# Antibody substitutions against a bacterial DNA repair methyltransferase

Our target was a bacterial methylated-DNA--protein-cysteine methyltransferase: MASPFTQKIIETIRAIPEGSVTTYGRVAALAGNRRGARQVARVLHTSSRTENLPWHRVINREGRISLGELQGYDEQKRLLQAEGVRFDETDRIDLERFGWPPFDPMVTGA

Our starting binder was an antibody Fv, with heavy and light variable domains: VH: EVQLVESGGGLVQPGGSLRLSCAASGFTFSERYMNWVRQAPGKGLEWVGQIQTKPSGYTTHYAESVKGRFTISRDDSKNSLYLQMNSLKTEDTAVYYCAREGKPFQSGIDYWGQGTTVTVSS VL: DIVMTQTPLSLSVTPGQPASISCKSSQSVLNEEGLDLLNWVLQKPGQSPQRLIYEASNRSSGVPDRFSGSGSGTDFTLKISRVEAEDVGVYYCMQVYGPPTFGQGTKLEIK

Computed backbone of the complex, before any changes:
């Protein structure tokens, strides 16, 4: 059975609205352990398909897709673009515009 | 249950062309990235290239040693992966493996076919 | 390209004894989520390769628990706690941080 932290991570990822993004660190913070970004990545690795998670809505703290070109970068980018998320000329998403929950420097994880 | 069956290997002269096929079964082929990996006689493994899925626009990537000469394609309706090899060189002599990529957050090849042999010789 | 260097290139081991294989990468294969994108692959004589370990330390389904992977960043180790006759073959490390590259292989034989 999944730990309480893991269950909260799943619930948090599932709650990300269409057309919004969040970061690994932000999910960890909302799930109750702001130092748990590595566990968020592991949940995405192990549970995205079995829990039908919107995994594409989770990006790094720099506003970038962290997947490599051979590991799903283009797939994630196209899924986000289809939801209306915009990338600038350096492939960065504006977290103040598209971030979820809405930007708050004290809560926004990196 | 998962099967990857390569075919189309054979003997070809330098400068020739050959098309390899891979028939997939036991999984949802259209959702998985696919790779070609080769192994020259008595040598180690070398990645050849990858083709992605429809959401990425079927993006392809190639090793430098084959770029411009090899083309990877897929037909999701036939559960089939292809490798078109042109301008073949003796260095392309190898067993060619069809190889399934892991899920989006699980990088690496998670299943390998049995291979088909390509021999490029005068 | 990320160069993967394995040592030793061959091993001869008495059945029941441990074996250890080192793999070093020319640059870190640790991604920004803290996952080491390093696989171990075994090719038994006359067979296709099969994945043993993914993400440096996770055993693939059906792989006996005598196999273990460890390491991070640039230095990785595959250990077999008690070598059995069925473990013979060539072991490769493979990085998937960038375009995949393989170590040279380590041939394991029974002494």
């Amino acid at each position: 059975m999944a730990s309480p932290f893991t269950q909260k991570i799943i619930e948090t990822i599932r709650a990300i609205p269409e057309g919004s993004v969040t970061t690994y660190g932000r999910v960890a913070a909302l799930a109750g352990n702001r130092r748990g970004a590595r566990q968020v990545a592991r949940v995405l690795h192990t549970s995205s398909r079995t829990e039908n998670l919107p995994w594409h809505r989770v990006i790094n703290r720099e506003g970038r897709i962290s997947l490599g070109e051979l590991q799903g970068y283009d797939e994630q980018k196209r899924l986000l673009q289809a939801e209306g998320v915009r990338f600038d000329e350096t492939d960065r998403i504006d977290l103040e515009r598209f971030g979820w929950p809405p930007f708050d420097p004290m809560v926004t994880g990196a | 249950e998962v099967q990857l069956v390569e075919s189309g290997g054979g003997l070809v002269q330098p400068g020739g062309s050959l098309r390899l096929s891979c028939a997939a079964s036991g999984f949802t082929f259209s959702e998985r990235y696919m790779n070609w990996v080769r192994q020259a006689p008595g040598k180690g493994l070398e990645w050849v290239g990858q083709i992605q899925t429809k959401p990425s626009g079927y993006t392809t990537h190639y090793a430098e040693s084959v770029k411009g000469r090899f083309t990877i394609s897929r037909d999701d309706s036939k559960n089939s992966l292809y490798l078109q090899m042109n301008s073949l060189k003796t260095e392309d002599t190898a067993v060619y493996y069809c190889a399934r990529e892991g899920k989006p957050f699980q990088s690496g090849i998670d299943y390998w076919g049995q291979g088909t042999t390509v021999t490029v010789s005068s | 390209d990320i160069v993967m260097t394995q040592t030793p290139l061959s091993l001869s081991v008495t059945p029941g004894q441990p074996a250890s294989i080192s793999c070093k990468s020319s640059q870190s294969v640790l991604n920004e989520e803290g996952l080491d994108l390093l696989n171990w692959v075994l090719q038994k004589p006359g067979q296709s390769p099969q994945r043993l370990i993914y993400e440096a330390s996770n055993r693939s389904s059906g792989v006996p628990d005598r196999f273990s992977g460890s390491g991070s960043g640039t230095d990785f180790t595959l250990k077999i706690s008690r070598v059995e006759a069925e473990d013979v073959g060539v072991y490769y490390c493979m990085q998937v941080y960038g375009p995949p590259t393989f170590g040279q292989g380590t041939k394991l034989e029974i002494k």

The site included a helical stretch carrying target A41, R42, H45 and R49, the nearby W55, a loop from S66 to G72, and a helix bearing D74, E75 and R78. Numbering is sequential along each chain and follows no antibody scheme. All structures and effects on binding were computed rather than measured, with each outcome reflecting how a structure prediction model judged the interface.

## Light P to I at position 100

We began in CDR-L3, with P to I at light position 100. The proline rested against target L70. This variant ranked about level with the start, which remained the best design so far. Isoleucine only grazed L70, suggesting that close packing here was dispensable.

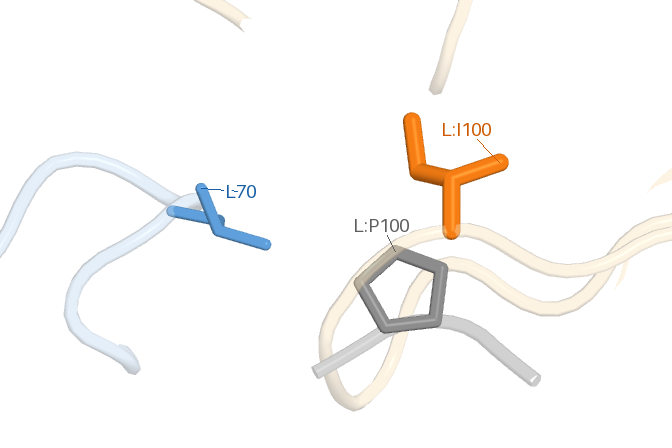
P to I at light position 100, with the old side chain in gray, the new one in orange and target L70 in blue. Each close-up shows one of several predicted models, with close polar atoms joined by dashes; the text counts only contacts that most of the models share.

## Heavy Y to N at position 33

In CDR-H1, heavy Y33 packed against target G72 and hydrogen-bonded to E75. Y to N at position 33 was predicted to weaken binding greatly, and no reliable pose emerged. Asparagine was probably too short to replace both the ring's packing and the hydroxyl's reach.

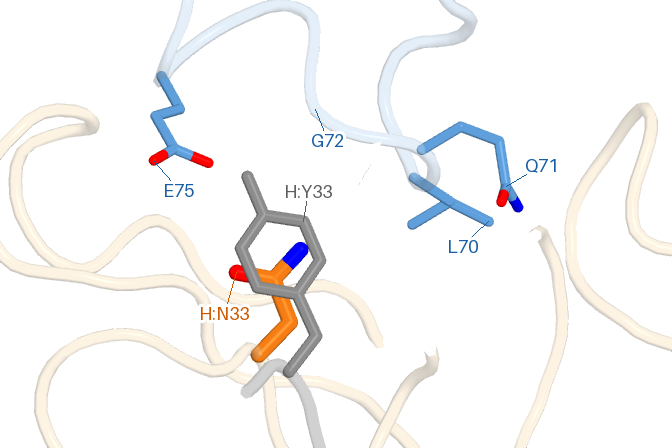
Y to N at heavy position 33, with target L70, Q71, G72 and E75.

## Heavy S to Y at position 56

Next came S to Y at heavy position 56, in CDR-H2. The serine sat against target D74 and E75, and its backbone hydrogen-bonded to R78. The variant ranked far worse. It could not be placed with confidence, but a large ring may not have fitted so close to that helix.

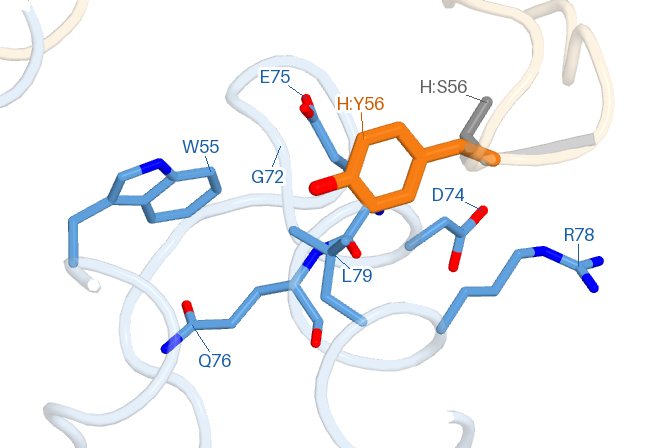
S to Y at heavy position 56, overlaid on the earlier pose near target D74, E75 and R78.

## Heavy E to Y at position 31

Heavy E31, in CDR-H1, formed a salt bridge with target R49. E to Y at position 31 was computed to be unfavorable, so the starting design stayed. The new pose was uncertain, though losing the charge pair was a plausible cause.

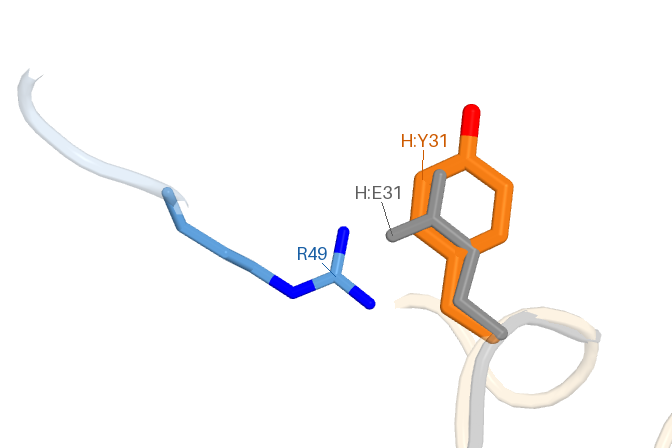
E to Y at heavy position 31, overlaid on the earlier pose beside target R49.

## Light L to F at position 35

Over in CDR-L1, light L35 lay against target H45. L to F at position 35 was predicted to strengthen binding, and this became the best design so far. Phenylalanine kept H45 and also reached target A41 and R42, while the backbone of heavy P55 gained a hydrogen bond to target R78. The broad ring likely covered this helical surface more fully.

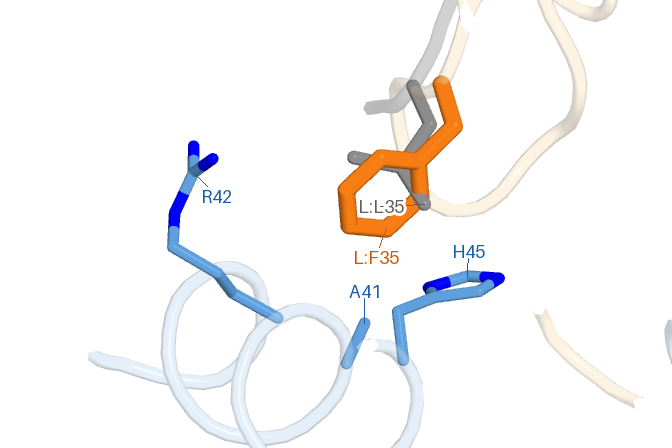
L to F at light position 35, with target A41, R42 and H45.

## Light P to D at position 100

With light F35 carried forward, we returned to the proline against target L70, for P to D at light position 100. This variant was far inferior by the score and had no dependable pose. Since isoleucine had been tolerated, the likely trouble was a charge beside a nonpolar side chain, more than the loss of proline.

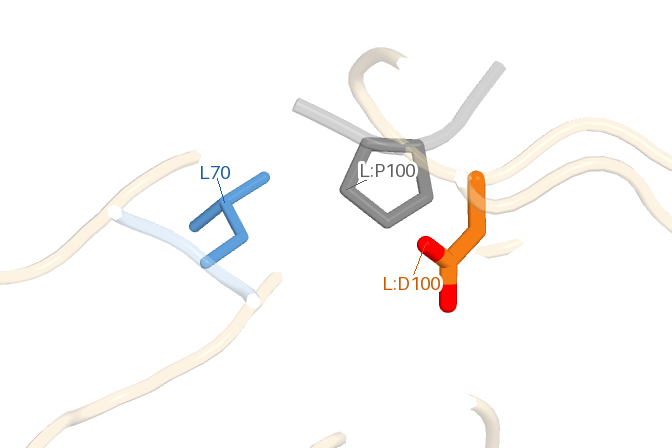
P to D at light position 100, with target L70.

## Heavy F to I at position 105

In CDR-H3, heavy F105 nestled among target L44, H45, W55 and L67. F to I at position 105 left the ranking essentially unchanged, and phenylalanine stayed. Isoleucine met target Q71 instead, heavy P104 and Q106 made new contacts with target H45, and heavy Q50 lost its hydrogen bond to the target L70 backbone. The loop's new contacts may have offset the losses.

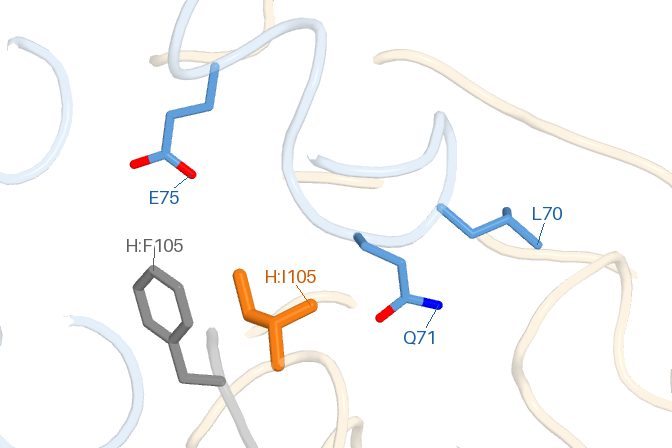
F to I at heavy position 105, with the old binder overlaid on the new pose near target L70, Q71 and E75.

## Heavy Q to W at position 50 and light F to D at position 35

Here Q to W at heavy position 50 came together with F to D at light position 35. The CDR-H2 glutamine touched target L70 and hydrogen-bonded to its backbone, while the phenylalanine covered target A41, R42 and H45. The variant was expected to be a much weaker binder, and its pose was unresolved. Crowding by tryptophan or loss of the phenylalanine's packing could have been responsible, but neither was tested alone.

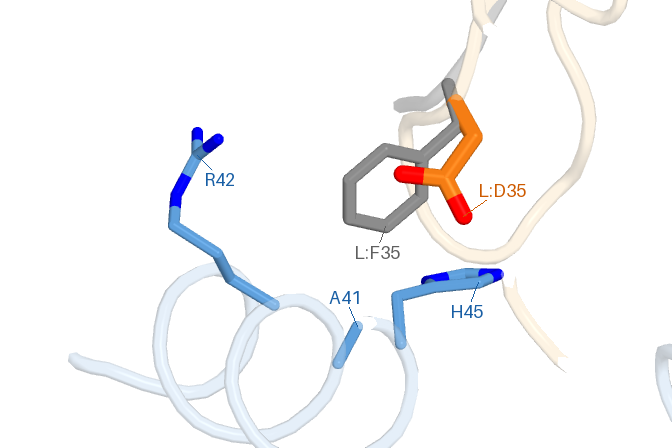
F to D at light position 35, overlaid on the earlier pose with target A41, R42 and H45.

## Light V to N at position 96

Light V96, in CDR-L3, hydrogen-bonded through its backbone to target Q71. V to N at position 96 made little predicted difference and was not kept. The same bond persisted, as one might expect of a contact that did not use the side chain.

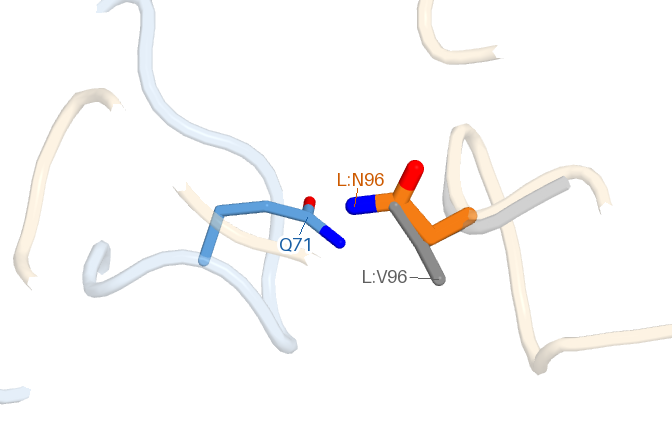
V to N at light position 96, with target Q71.

## Heavy T to H at position 53

Back in CDR-H2, heavy T53 only brushed target E75. T to H at position 53 ranked far worse than the best design so far. Histidine packed against E75, but heavy Y33 lost its hydrogen bond to that glutamate. Elsewhere, heavy H61 gained a hydrogen bond to target E69, and light E32 came near the like charge of target E62. The ring may have displaced a more valuable contact than it supplied.

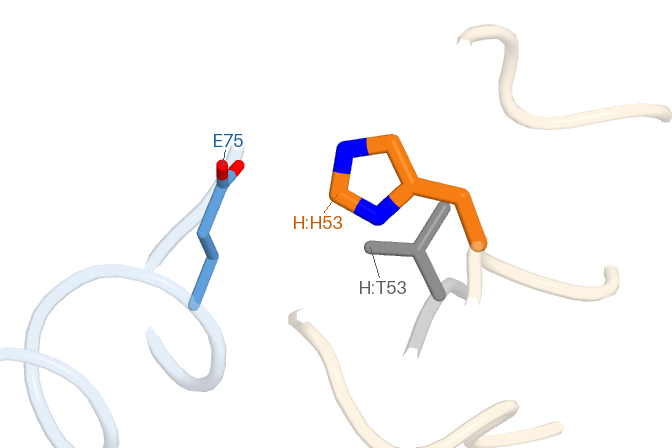
T to H at heavy position 53, with target E75.

## Light E to S at position 55

In the best design so far, light E55 of CDR-L2 made only glancing contact with target H45. E to S at position 55 was predicted to weaken binding. Serine actually formed a hydrogen bond to H45, so the contacts did not explain the result.

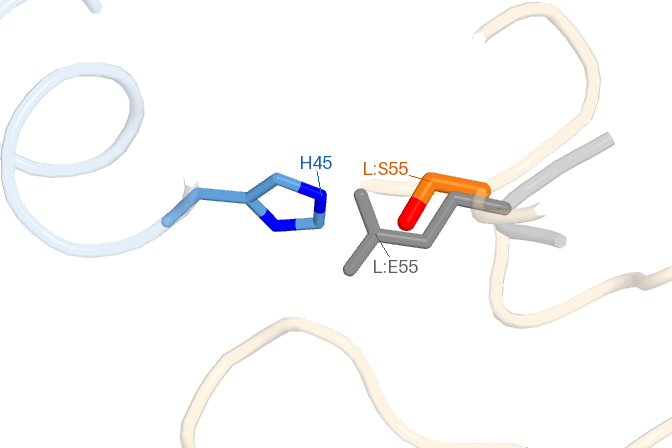
E to S at light position 55, with target H45.

## Heavy K to Y at position 103

Heavy K103, in CDR-H3, lay against target R49, putting two positive charges close together. K to Y at position 103 was superior by the score and was carried forward. Tyrosine still packed against R49, probably benefiting from contact without repulsion. The loop also shifted: heavy P104 met target H45, heavy F105 and Q106 met target Q71, and F105 gave up its packing with target L44, H45 and L67.

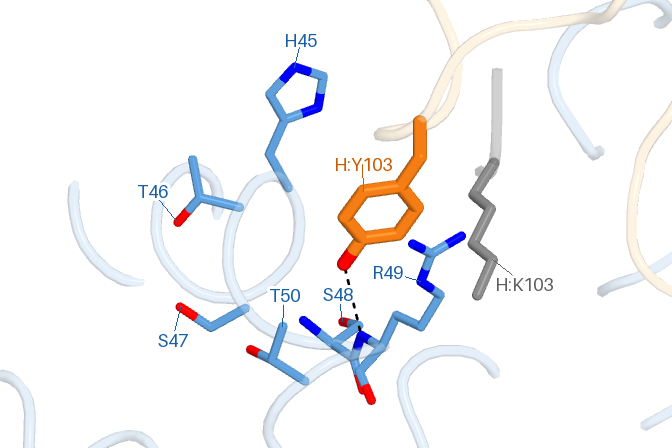
K to Y at heavy position 103, with target H45 through T50, including R49.

## Heavy P to H at position 55

In that design, heavy P55 of CDR-H2 rested on target E75 and L79. P to H at position 55 ranked worse. Histidine kept E75 but lost L79, although heavy F105 regained target L67. Proline's compact, rigid ring may have helped shape the loop against this helix.

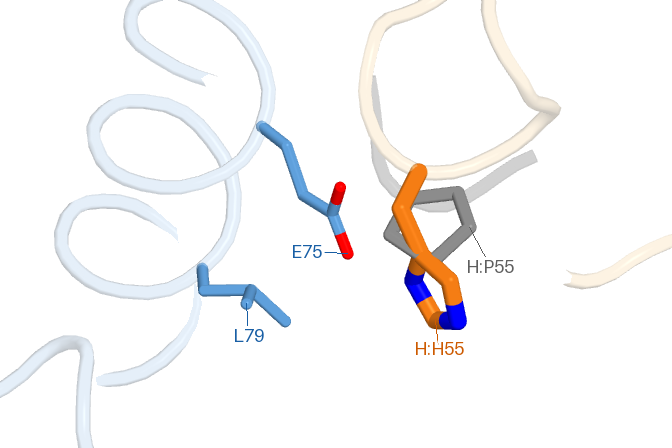
P to H at heavy position 55, with target E75 and L79.

## Heavy T to N at position 53 and heavy P to I at position 104

This variant paired T to N at heavy position 53 with P to I at heavy position 104. The threonine scarcely reached target E75, and the proline lay against target H45. Together the substitutions were computed to be strongly favorable, and both were kept.

Asparagine hydrogen-bonded to target E75 and, unlike histidine, left the bond from heavy Y33 intact. Isoleucine packed against target W55 and L67, while heavy F105 settled onto target L44, H45 and S48. Heavy F105 and Q106 left target Q71, and heavy Q50 lost its hydrogen bond to the target L70 backbone. Better polar pairing, fuller nonpolar packing or both could explain the gain, so neither substitution could take the credit alone.

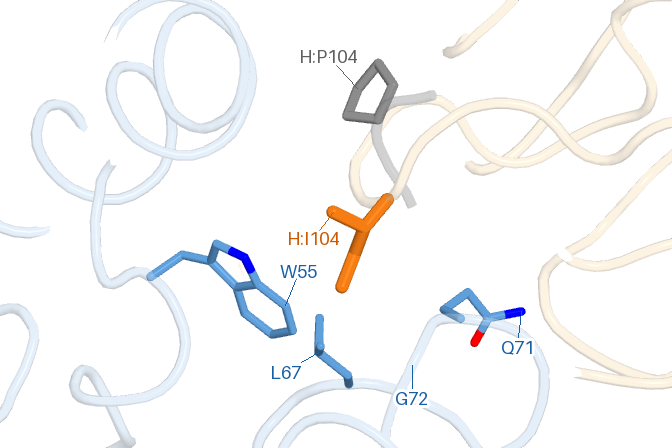
P to I at heavy position 104, with the old binder overlaid on the new pose near target W55, L67, Q71 and G72.

## The resulting design and the target's preferences

That variant was the best overall: VH: EVQLVESGGGLVQPGGSLRLSCAASGFTFSERYMNWVRQAPGKGLEWVGQIQNKPSGYTTHYAESVKGRFTISRDDSKNSLYLQMNSLKTEDTAVYYCAREGYIFQSGIDYWGQGTTVTVSS VL: DIVMTQTPLSLSVTPGQPASISCKSSQSVLNEEGFDLLNWVLQKPGQSPQRLIYEASNRSSGVPDRFSGSGSGTDFTLKISRVEAEDVGVYYCMQVYGPPTFGQGTKLEIK

It carried light F35 and heavy N53, Y103 and I104. It ranked far better than the start, with a confidently predicted interface.

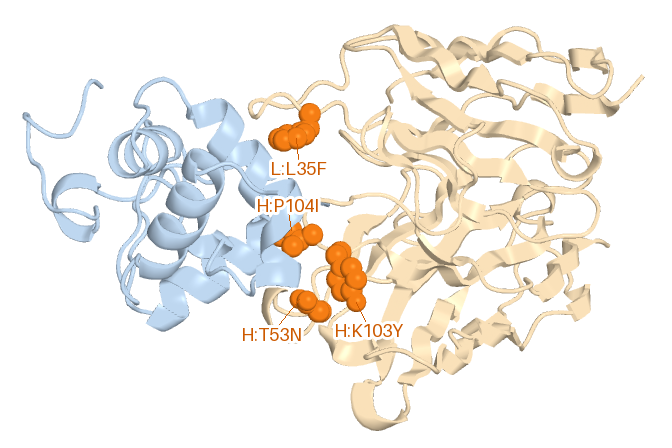
The whole final complex, with the target in pale blue, the binder in pale orange and side chains differing from the start as orange spheres.

So what did this target want? Around target D74 and E75, the predictions favored hydrogen bonds from heavy Y33, N53 and T59, alongside compact residues at heavy positions 55 and 56. Along the stretch from target A41 to R49, they favored aromatic rings at light 35 and heavy 103. Target W55 and L67 were covered by nonpolar side chains at heavy 104 and 105, although I104 was only tested with N53, and position 105 had tolerated isoleucine earlier.

The predictions argued against shortening heavy Y33 to asparagine, placing aromatic bulk at heavy 53, 55 or 56, or putting a negative charge at light 100 beside target L70. They also favored keeping the glutamates at heavy 31 and light 55 over the replacements tried.